# Fitting a nanobody to the strands of a ribonuclease H family protein

How does a binder grip a surface where greasy side chains lie among lysines and polar backbone? It has to cover the hydrocarbon without leaving charges or hydrogen-bonding groups stranded away from water. That is the problem posed by a patch of β-strands on our target, a ribonuclease H family protein from *Enterococcus faecium*.

Target sequence: MIVWLCTDASFREKSHVCGIGCQVLVGGKQYQWSTYEKDVYTSQQAETLALYYGIKRVMNEFGAKDTVLVIKSDNNSLVWRINELIDDVDLPLTNLEQRIILMMRKFKMCGLAWHARENNRCADNLARQGIQKYFKDQNKKRA

Starting nanobody: DVQLVESGGGLVQPGGSLRLSCAASESLSSVDNLAWYRQGPGEQRELVAVILEEDITLYADSVKGRFTISRDNAKNMVYLLMSNLRPEDTAVYYCNRFGYGPWGQGTQVTVSS

Predicted starting complex, target first:
């Protein structure tokens, strides 16, 4: 089956948190996920985490072996970086990047491509919802 | 009812190159997912290369860096440029709308010294 994954992150520099949004399209159906991660210090780190979580969700929900996964991101630097790492096994990479590459290789076919921000609005909104979840959870801890 | 007709196969030496063509009977749209498959003797048909919307291309690990899928929507054609061919690339090659539709007769590629 072909699975289309769009990811986005919403980074909050002062709070060191990102919201993560994942939109999946398969067989005319849509699936949406939203979460947050703490200890995030750069926008690039946030986008990399969104990619990691999106791929992991697709793998858990649909499996990898018979899945053609097409991933889209509006972050040009991330798309370039991951594709560079796929093509050159000797380049140094982070633990998170290594996990992404290993997961991508488990799919029947997997690719990561850029698309315009206007075409990524659902994932963006889901990432913002992740930030809202973070602040709700902080308020509950204080009550 | 889009019919896809493969051509361009033949006998080639290891390390050689070949370009396969796939002619569509009707207009192709940019939303159609198009693919090349192959089937070796006694093997199951395997996916080799796909070309998707916005001309996103993906390849099986066994052919990555050696094969290039492309299309010309104005001519209703899909191509597979095969370079640095190996004996294990010997197969009947099929063009298909990503498994959604009838299979053509295919085109034989034989890589042998």
């Amino acid at each position: 089956m072909i699975v289309w994954l769009c990811t986005d992150a919403s980074f909050r520099e002062k709070s060191h948190v990102c919201g993560i949004g994942c939109q999946v399209l398969v067989g005319g159906k849509q699936y949406q996920w939203s979460t947050y991660e703490k200890d995030v210090y750069t926008s690039q780190q946030a986008e990399t985490l969104a990619l990691y979580y999106g791929i992991k969700r697709v793998m858990n929900e649909f499996g990898a072996k018979d899945t053609v996964l097409v991933i889209k991101s509006d972050n040009n630097s991330l798309v370039w970086r991951i594709n560079e790492l796929i093509d050159d096994v000797d380049l140094p990479l982070t633990n998170l990047e290594q996990r992404i590459i290993l997961m991508m290789r488990k799919f029947k076919m997997c690719g990561l491509a850029w698309h315009a921000r206007e075409n990524n609005r659902c994932a963006d909104n889901l990432a913002r919802q992740g930030i809202q979840k973070y602040f709700k959870d902080q308020n509950k801890k204080r009550a | 009812d889009v019919q896809l007709v493969e051509s361009g196969g033949g006998l080639v030496q290891p390390g050689g190159s070949l370009r396969l063509s796939c002619a569509a009977s009707e207009s192709l749209s940019s939303v159609d997912n198009l693919a090349w498959y192959r089937q070796g003797p006694g093997e199951q048909r395997e996916l080799v290369a796909v070309i998707l919307e916005e001309d996103i291309t993906l390849y099986a690990d066994s052919v990555k860096g050696r094969f290039t899928i492309s299309r010309d929507n104005a001519k209703n054609m899909v191509y597979l440029l095969m370079s640095n061919l190996r004996p294990e690339d010997t197969a009947v090659y099929y063009c298909n709308r990503f498994g959604y539709g009838p299979w053509g007769q295919g085109t034989q590629v034989t890589v042998s010294s």

Numbering runs sequentially along each chain and follows no antibody scheme. All structures and binding effects here come from computation, not experiment.

At the start, the binder's N33 in CDR1 and F98 in CDR3 rest on target I2. In CDR2, L52, E53 and I56 meet target W4, I56 also reaches target V70, and E54 forms a salt bridge with target K72. Binder V50, L58 and framework L47 gather around target M109.

## 1. Positions 30, 56 and 99

Do S30→G, I56→L and G99→D add up to a gain of affinity? Yes, predicted affinity improves.

Leucine covers target W4 and V70 as isoleucine does, while position 30 stays out of contact. D99 now grazes target M1, and neighboring F98 gains packing there. Better coverage of M1 may help, though no substitution can be singled out. All three carry forward.

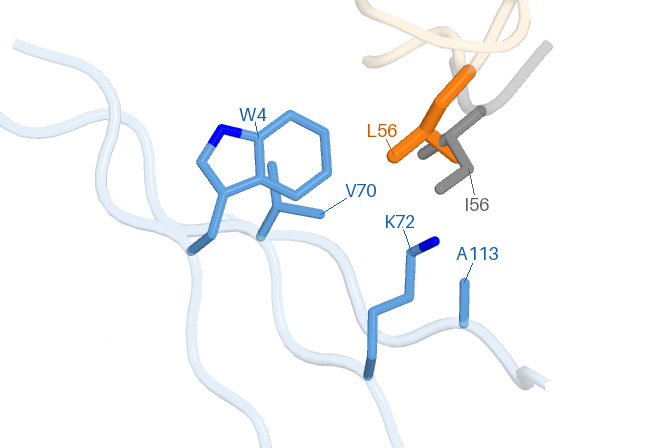
I56→L, with the old side chain gray, the new one orange, and target W4, V70, K72 and A113 blue. Dashes in these pictures mark polar contacts in a single prediction; the text counts only contacts that most of the models share.

## 2. Positions 33, 53 and 59

Would N33→H, E53→D and Y59→F be a step backward? Yes, modelled binding worsens sharply.

Beforehand, N33 lies against target I2, E53 meets target W4, and Y59 brushes target M109. The variant cannot be placed reliably, so contacts cannot tell us what is responsible. Design 1 remains the best design so far.

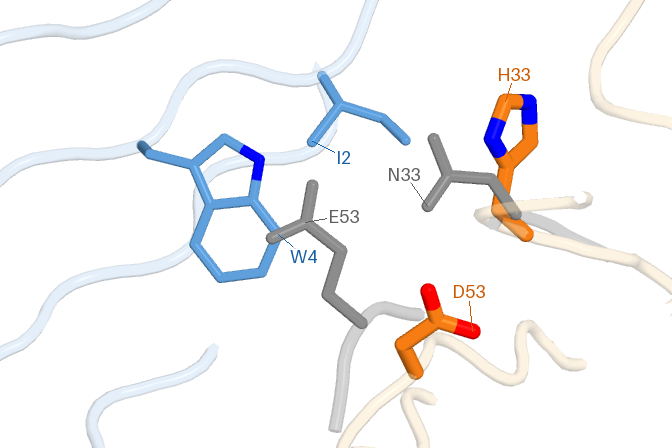
N33→H and E53→D, laid onto the earlier pose beside target I2 and W4.

## 3. Positions 33, 98 and 101

What do N33→H, F98→I and G101→D do to the interaction? They are predicted to tighten it.

Histidine keeps the contact with target I2. The smaller isoleucine covers target M1, I2 and V68 just as phenylalanine does, a plausible match for these nonpolar residues, and position 101 has no steady partner. Elsewhere, D32 picks up target W4 as E53 releases it, and L52 takes over from L56 on target V70. We keep all three, so H33 is evidently acceptable in this company.

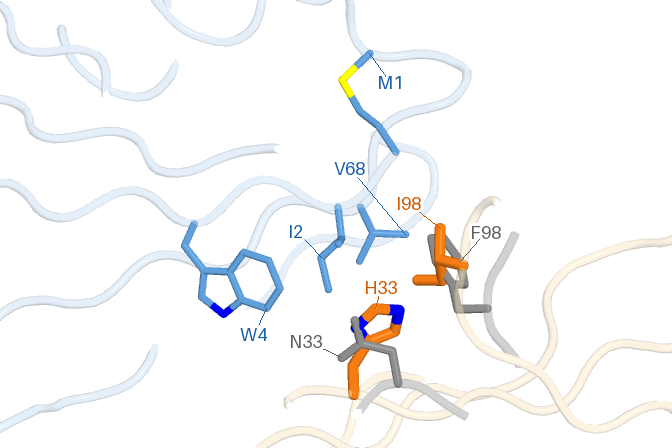
F98→I and N33→H with target M1, I2, W4 and V68.

## 4. Positions 32, 56 and 58

So if we introduce D32→N, L56→F and L58→M, does binding go down? Yes, it is expected to drop.

N32 stays on target W4. Where L56 only skims target V70 and A113, F56 presses on target G111, L112 and A113. Position 58 extends its reach from target M109 to V70, C110 and G111. Broader contact does not explain a loss; an awkward fit or the missing charge might. We stay with design 3.

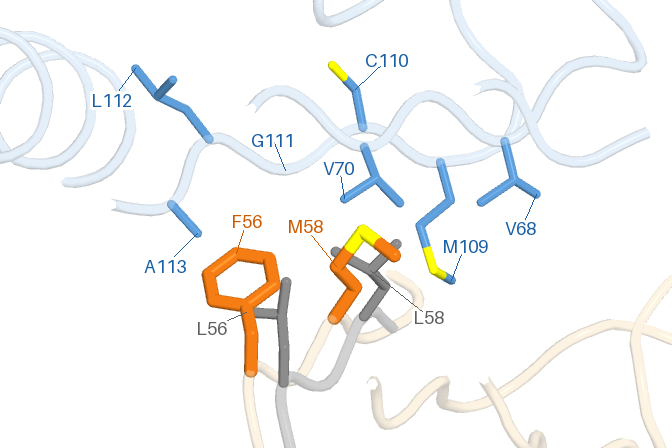
L58→M and L56→F with target V68, V70 and M109 through A113.

## 5. Positions 29, 31 and 59

How do S29→D, V31→L and Y59→F change affinity? The prediction is that they raise it.

Neither CDR1 position holds a steady contact before or after, and position 59 brushes target M109 with or without its hydroxyl. The contacts leave this gain unexplained, although an effect on loop shape is possible. This becomes the best design so far.

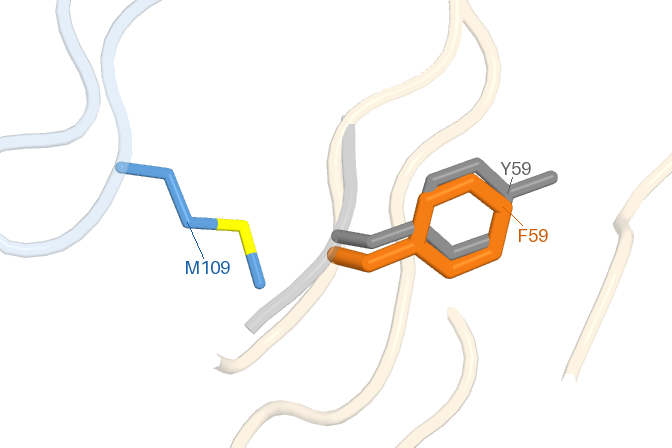
Y59→F beside target M109.

## 6. Positions 53, 56 and 59

With E53→D, L56→M and F59→M, does binding match, exceed or fall short of the best design so far? It exceeds it, as modelled.

L56 rests on target A113, whereas methionine spans target V70, G111, L112 and A113. Its flexible, unbranched chain may lie well along the strand, where glycine leaves room. D53 newly grazes target K72, and position 59 still just reaches target M109.

All three are kept. We now carry H33 and D53 from design 2, and have passed through F59, so a group's result is no verdict on each member.

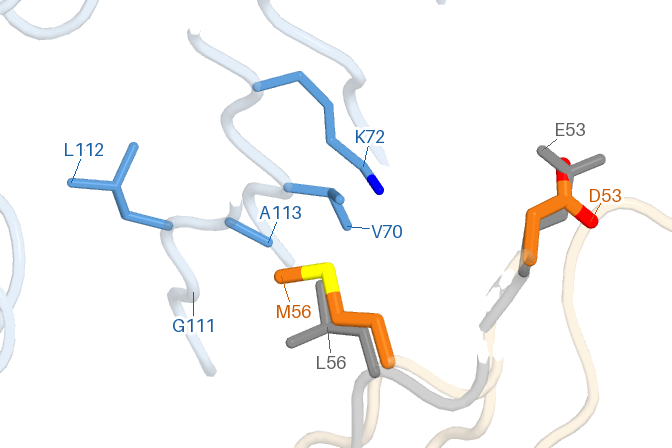
L56→M and E53→D with target V70, K72, G111, L112 and A113.

## 7. Positions 33, 58 and 59

Are H33→W, L58→V and M59→V a gain-of-affinity combination? No, predicted affinity falls steeply.

H33 sits on target I2, while L58 and, more lightly, M59 meet target M109. No dependable arrangement emerges for the variant. Tryptophan may be too bulky, or valine too short at 58. Design 6 stands.

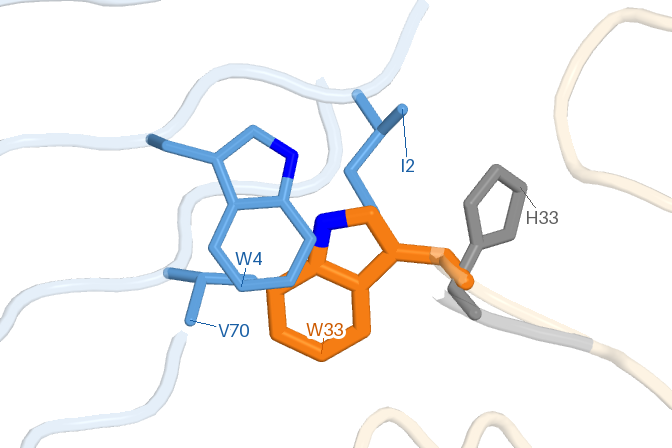
H33→W, laid onto the earlier pose near target I2, W4 and V70.

## 8. Positions 52, 56 and 98

Would L52→R, M56→F and I98→D set this binder back? Yes, computed binding is far worse.

The new placement is uncertain, but consider the old partners: target V70 for L52, and target M1, I2 and V68 for I98. Burying charges against those nonpolar groups is probably costly, and a rigid ring may not follow methionine's path along target G111 to A113. We keep design 6.

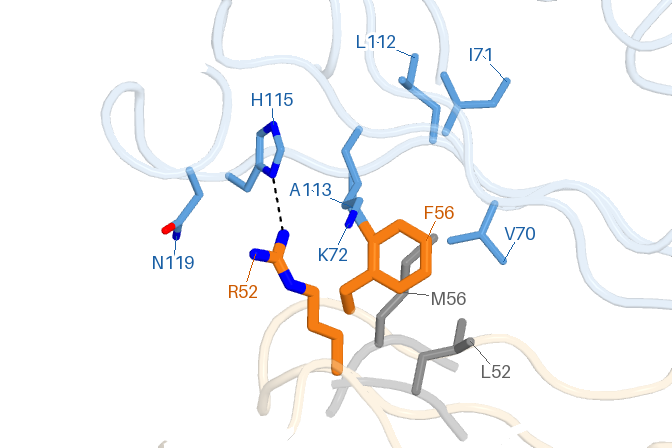
M56→F and L52→R with target residues including V70, K72, L112 and A113.

## 9. Positions 32, 33 and 56

What happens to the interaction with D32→P, H33→D and M56→I? It loosens greatly in the prediction.

The binder shifts. P32 loses target W4, while D33 leaves target I2 for W4 and a salt bridge with K72. I56 meets target N83 and A113, giving up methionine's other partners, and I98 loses target M1 and V68. The new contacts apparently cannot repay the lost packing, and design 6 stays.

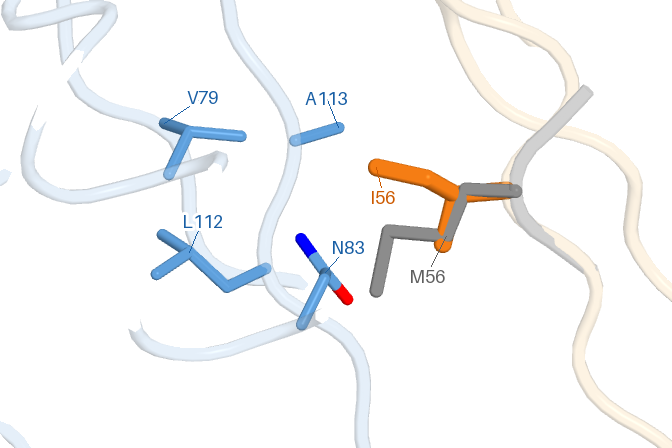
M56→I, with the old binder laid onto the new pose, near target V79, N83, L112 and A113.

## 10. Positions 32, 59 and 99

If we make D32→E, M59→S and D99→G, does binding go down? Yes, predicted binding drops a long way.

E32 keeps the charge but loses target W4, suggesting that length matters. S59 still grazes target M109. Glycine removes the hydrogen bond that D99 by now makes to the backbone of target M1, and I98 slips off target M1 and V68. That bond may help seat CDR3. None of these is kept.

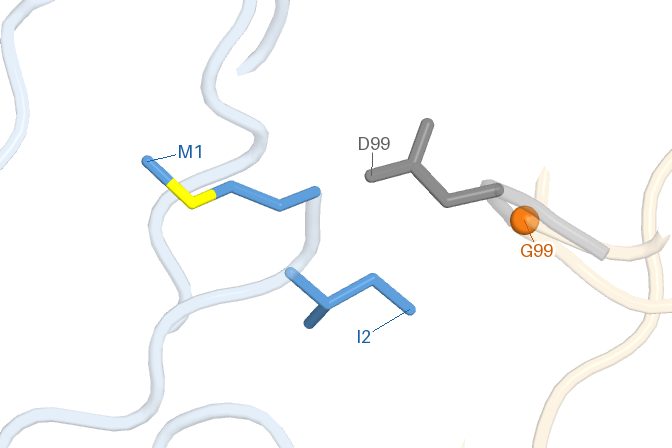
D99→G beside target M1 and I2.

## 11. Positions 32, 58 and 99

How does affinity respond to D32→V, L58→M and D99→V? It is expected to be much lower.

There is no trustworthy complex to inspect. Valine's side chain cannot replace D99's hydrogen bond to target M1, and the contacts of D32 with target W4 and L58 with target M109 may also suffer. We continue from design 6.

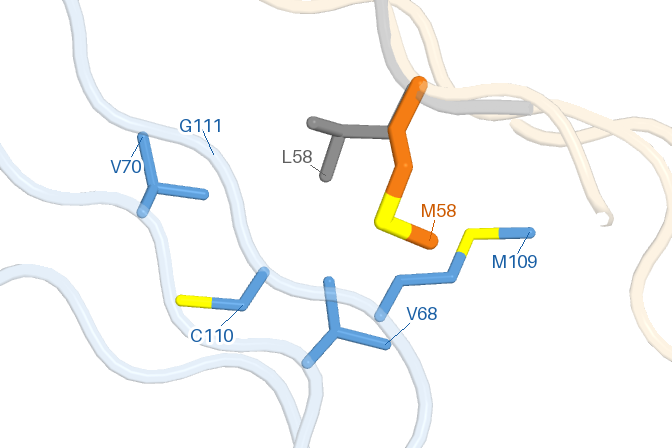
L58→M, laid onto the earlier pose by target V68, V70, M109, C110 and G111.

## 12. Positions 32, 56 and 98

Does a design with D32→P, M56→I and I98→F equal, surpass or trail the best design so far? Its computed binding trails by a wide margin.

Two substitutions restore starting residues, replacing side chains that cover target G111 to A113 and target M1, I2 and V68. Proline replaces the aspartate on target W4 and may distort CDR1. With the binding geometry unresolved, we cannot divide the blame, and all three are dropped.

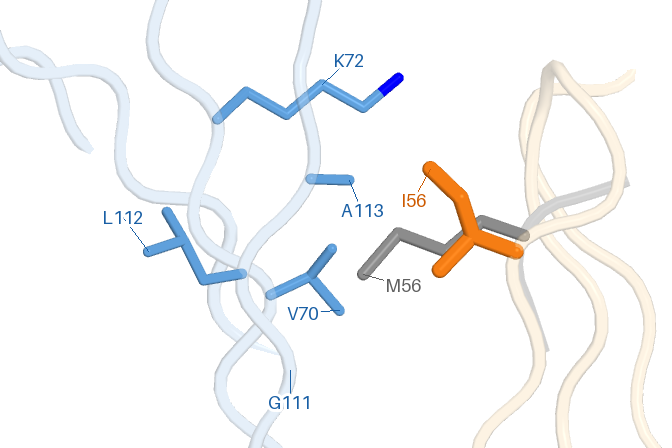
M56→I with target V70, K72, G111, L112 and A113.

## 13. Positions 33, 50 and 56

Do H33→Q, V50→I and M56→V gain us affinity? No, they greatly reduce modelled affinity.

I50 firms up a faint contact with target M109, but V56, probably too short, keeps only target A113. Q33 trades target I2 for W4, while D32 loses target W4, L47 loses target K108 and I98 loses target M1. Design 6 holds.

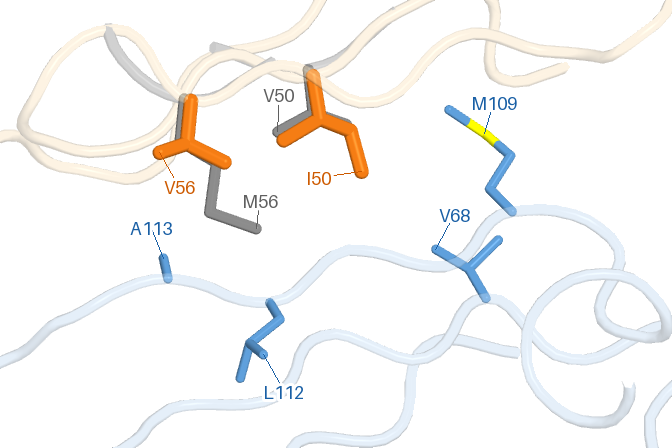
M56→V and V50→I, with the old binder laid onto the new pose, near target V68, M109, L112 and A113.

## 14. Positions 32, 33 and 54

Would D32→P, H33→N and E54→G be a step backward? Yes, a large one in predicted binding.

N33 retains target I2, and E54 no longer has a steady contact to lose. P32, however, lets go of target W4, and I98 leaves target M1 and V68. Changes in the other loops seem able to unseat CDR3. We return to design 6.

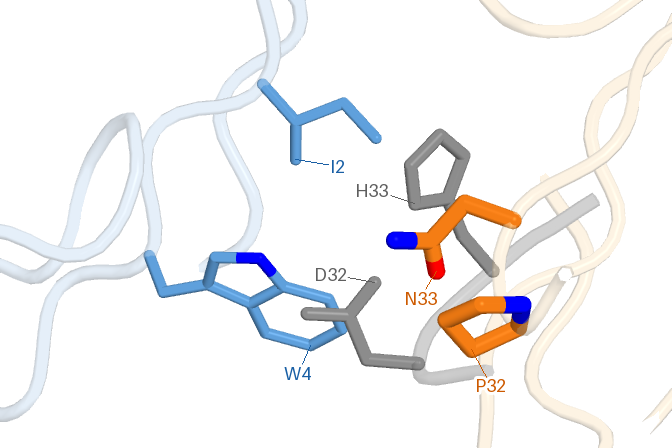
H33→N and D32→P beside target I2 and W4.

## 15. Positions 32, 56 and 58

What do D32→I, M56→I and L58→V do to the interaction? They loosen it severely, by the calculation.

Side chains branched close to the backbone replace the binder's partners for target W4, for V70 and G111 to A113, and for M109. They may fit less readily, but the variant's position is too uncertain to tell. None carries forward.

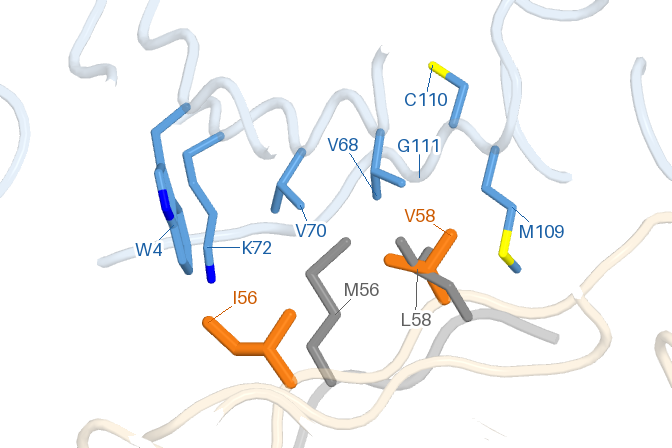
M56→I and L58→V with target residues including W4, V70, M109 and G111.

## What does this target want?

Design 6 is the best overall, with predicted binding far better than at the start.

Its sequence: DVQLVESGGGLVQPGGSLRLSCAASESLDGLDHLAWYRQGPGEQRELVAVILDEDMTLMADSVKGRFTISRDNAKNMVYLLMSNLRPEDTAVYYCNRIDYDPWGQGTQVTVSS

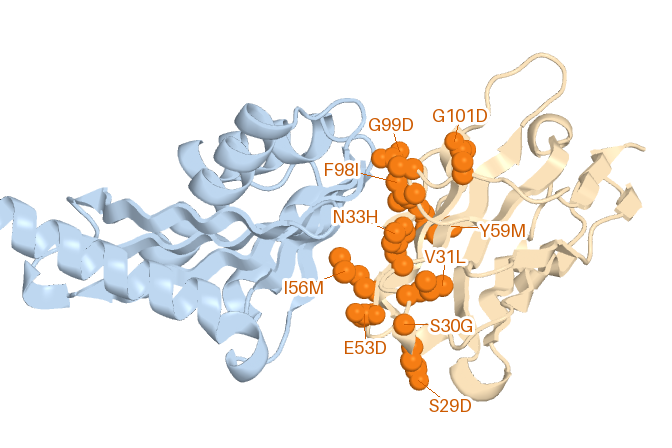
The final complex, with the target pale blue, the binder pale orange, and side chains that differ from the start as orange spheres.

The predictions favor aliphatic packing across the strands: binder M56 along target V70 and G111 to A113, L52 on target V70, L47 and L58 around target M109, and I98 on target M1, I2 and V68. They also favor a few well-placed polar residues, with D32 against target W4, H33 on target I2, and D99 hydrogen-bonded to the backbone of target M1.

They disfavor combinations that put charges at binder positions 52 and 98, replace D32, L58 or D99, or exchange M56 for a β-branched or aromatic residue. Because the substitutions come in groups, each preference is an inference, and extra contact alone does not guarantee better predicted binding.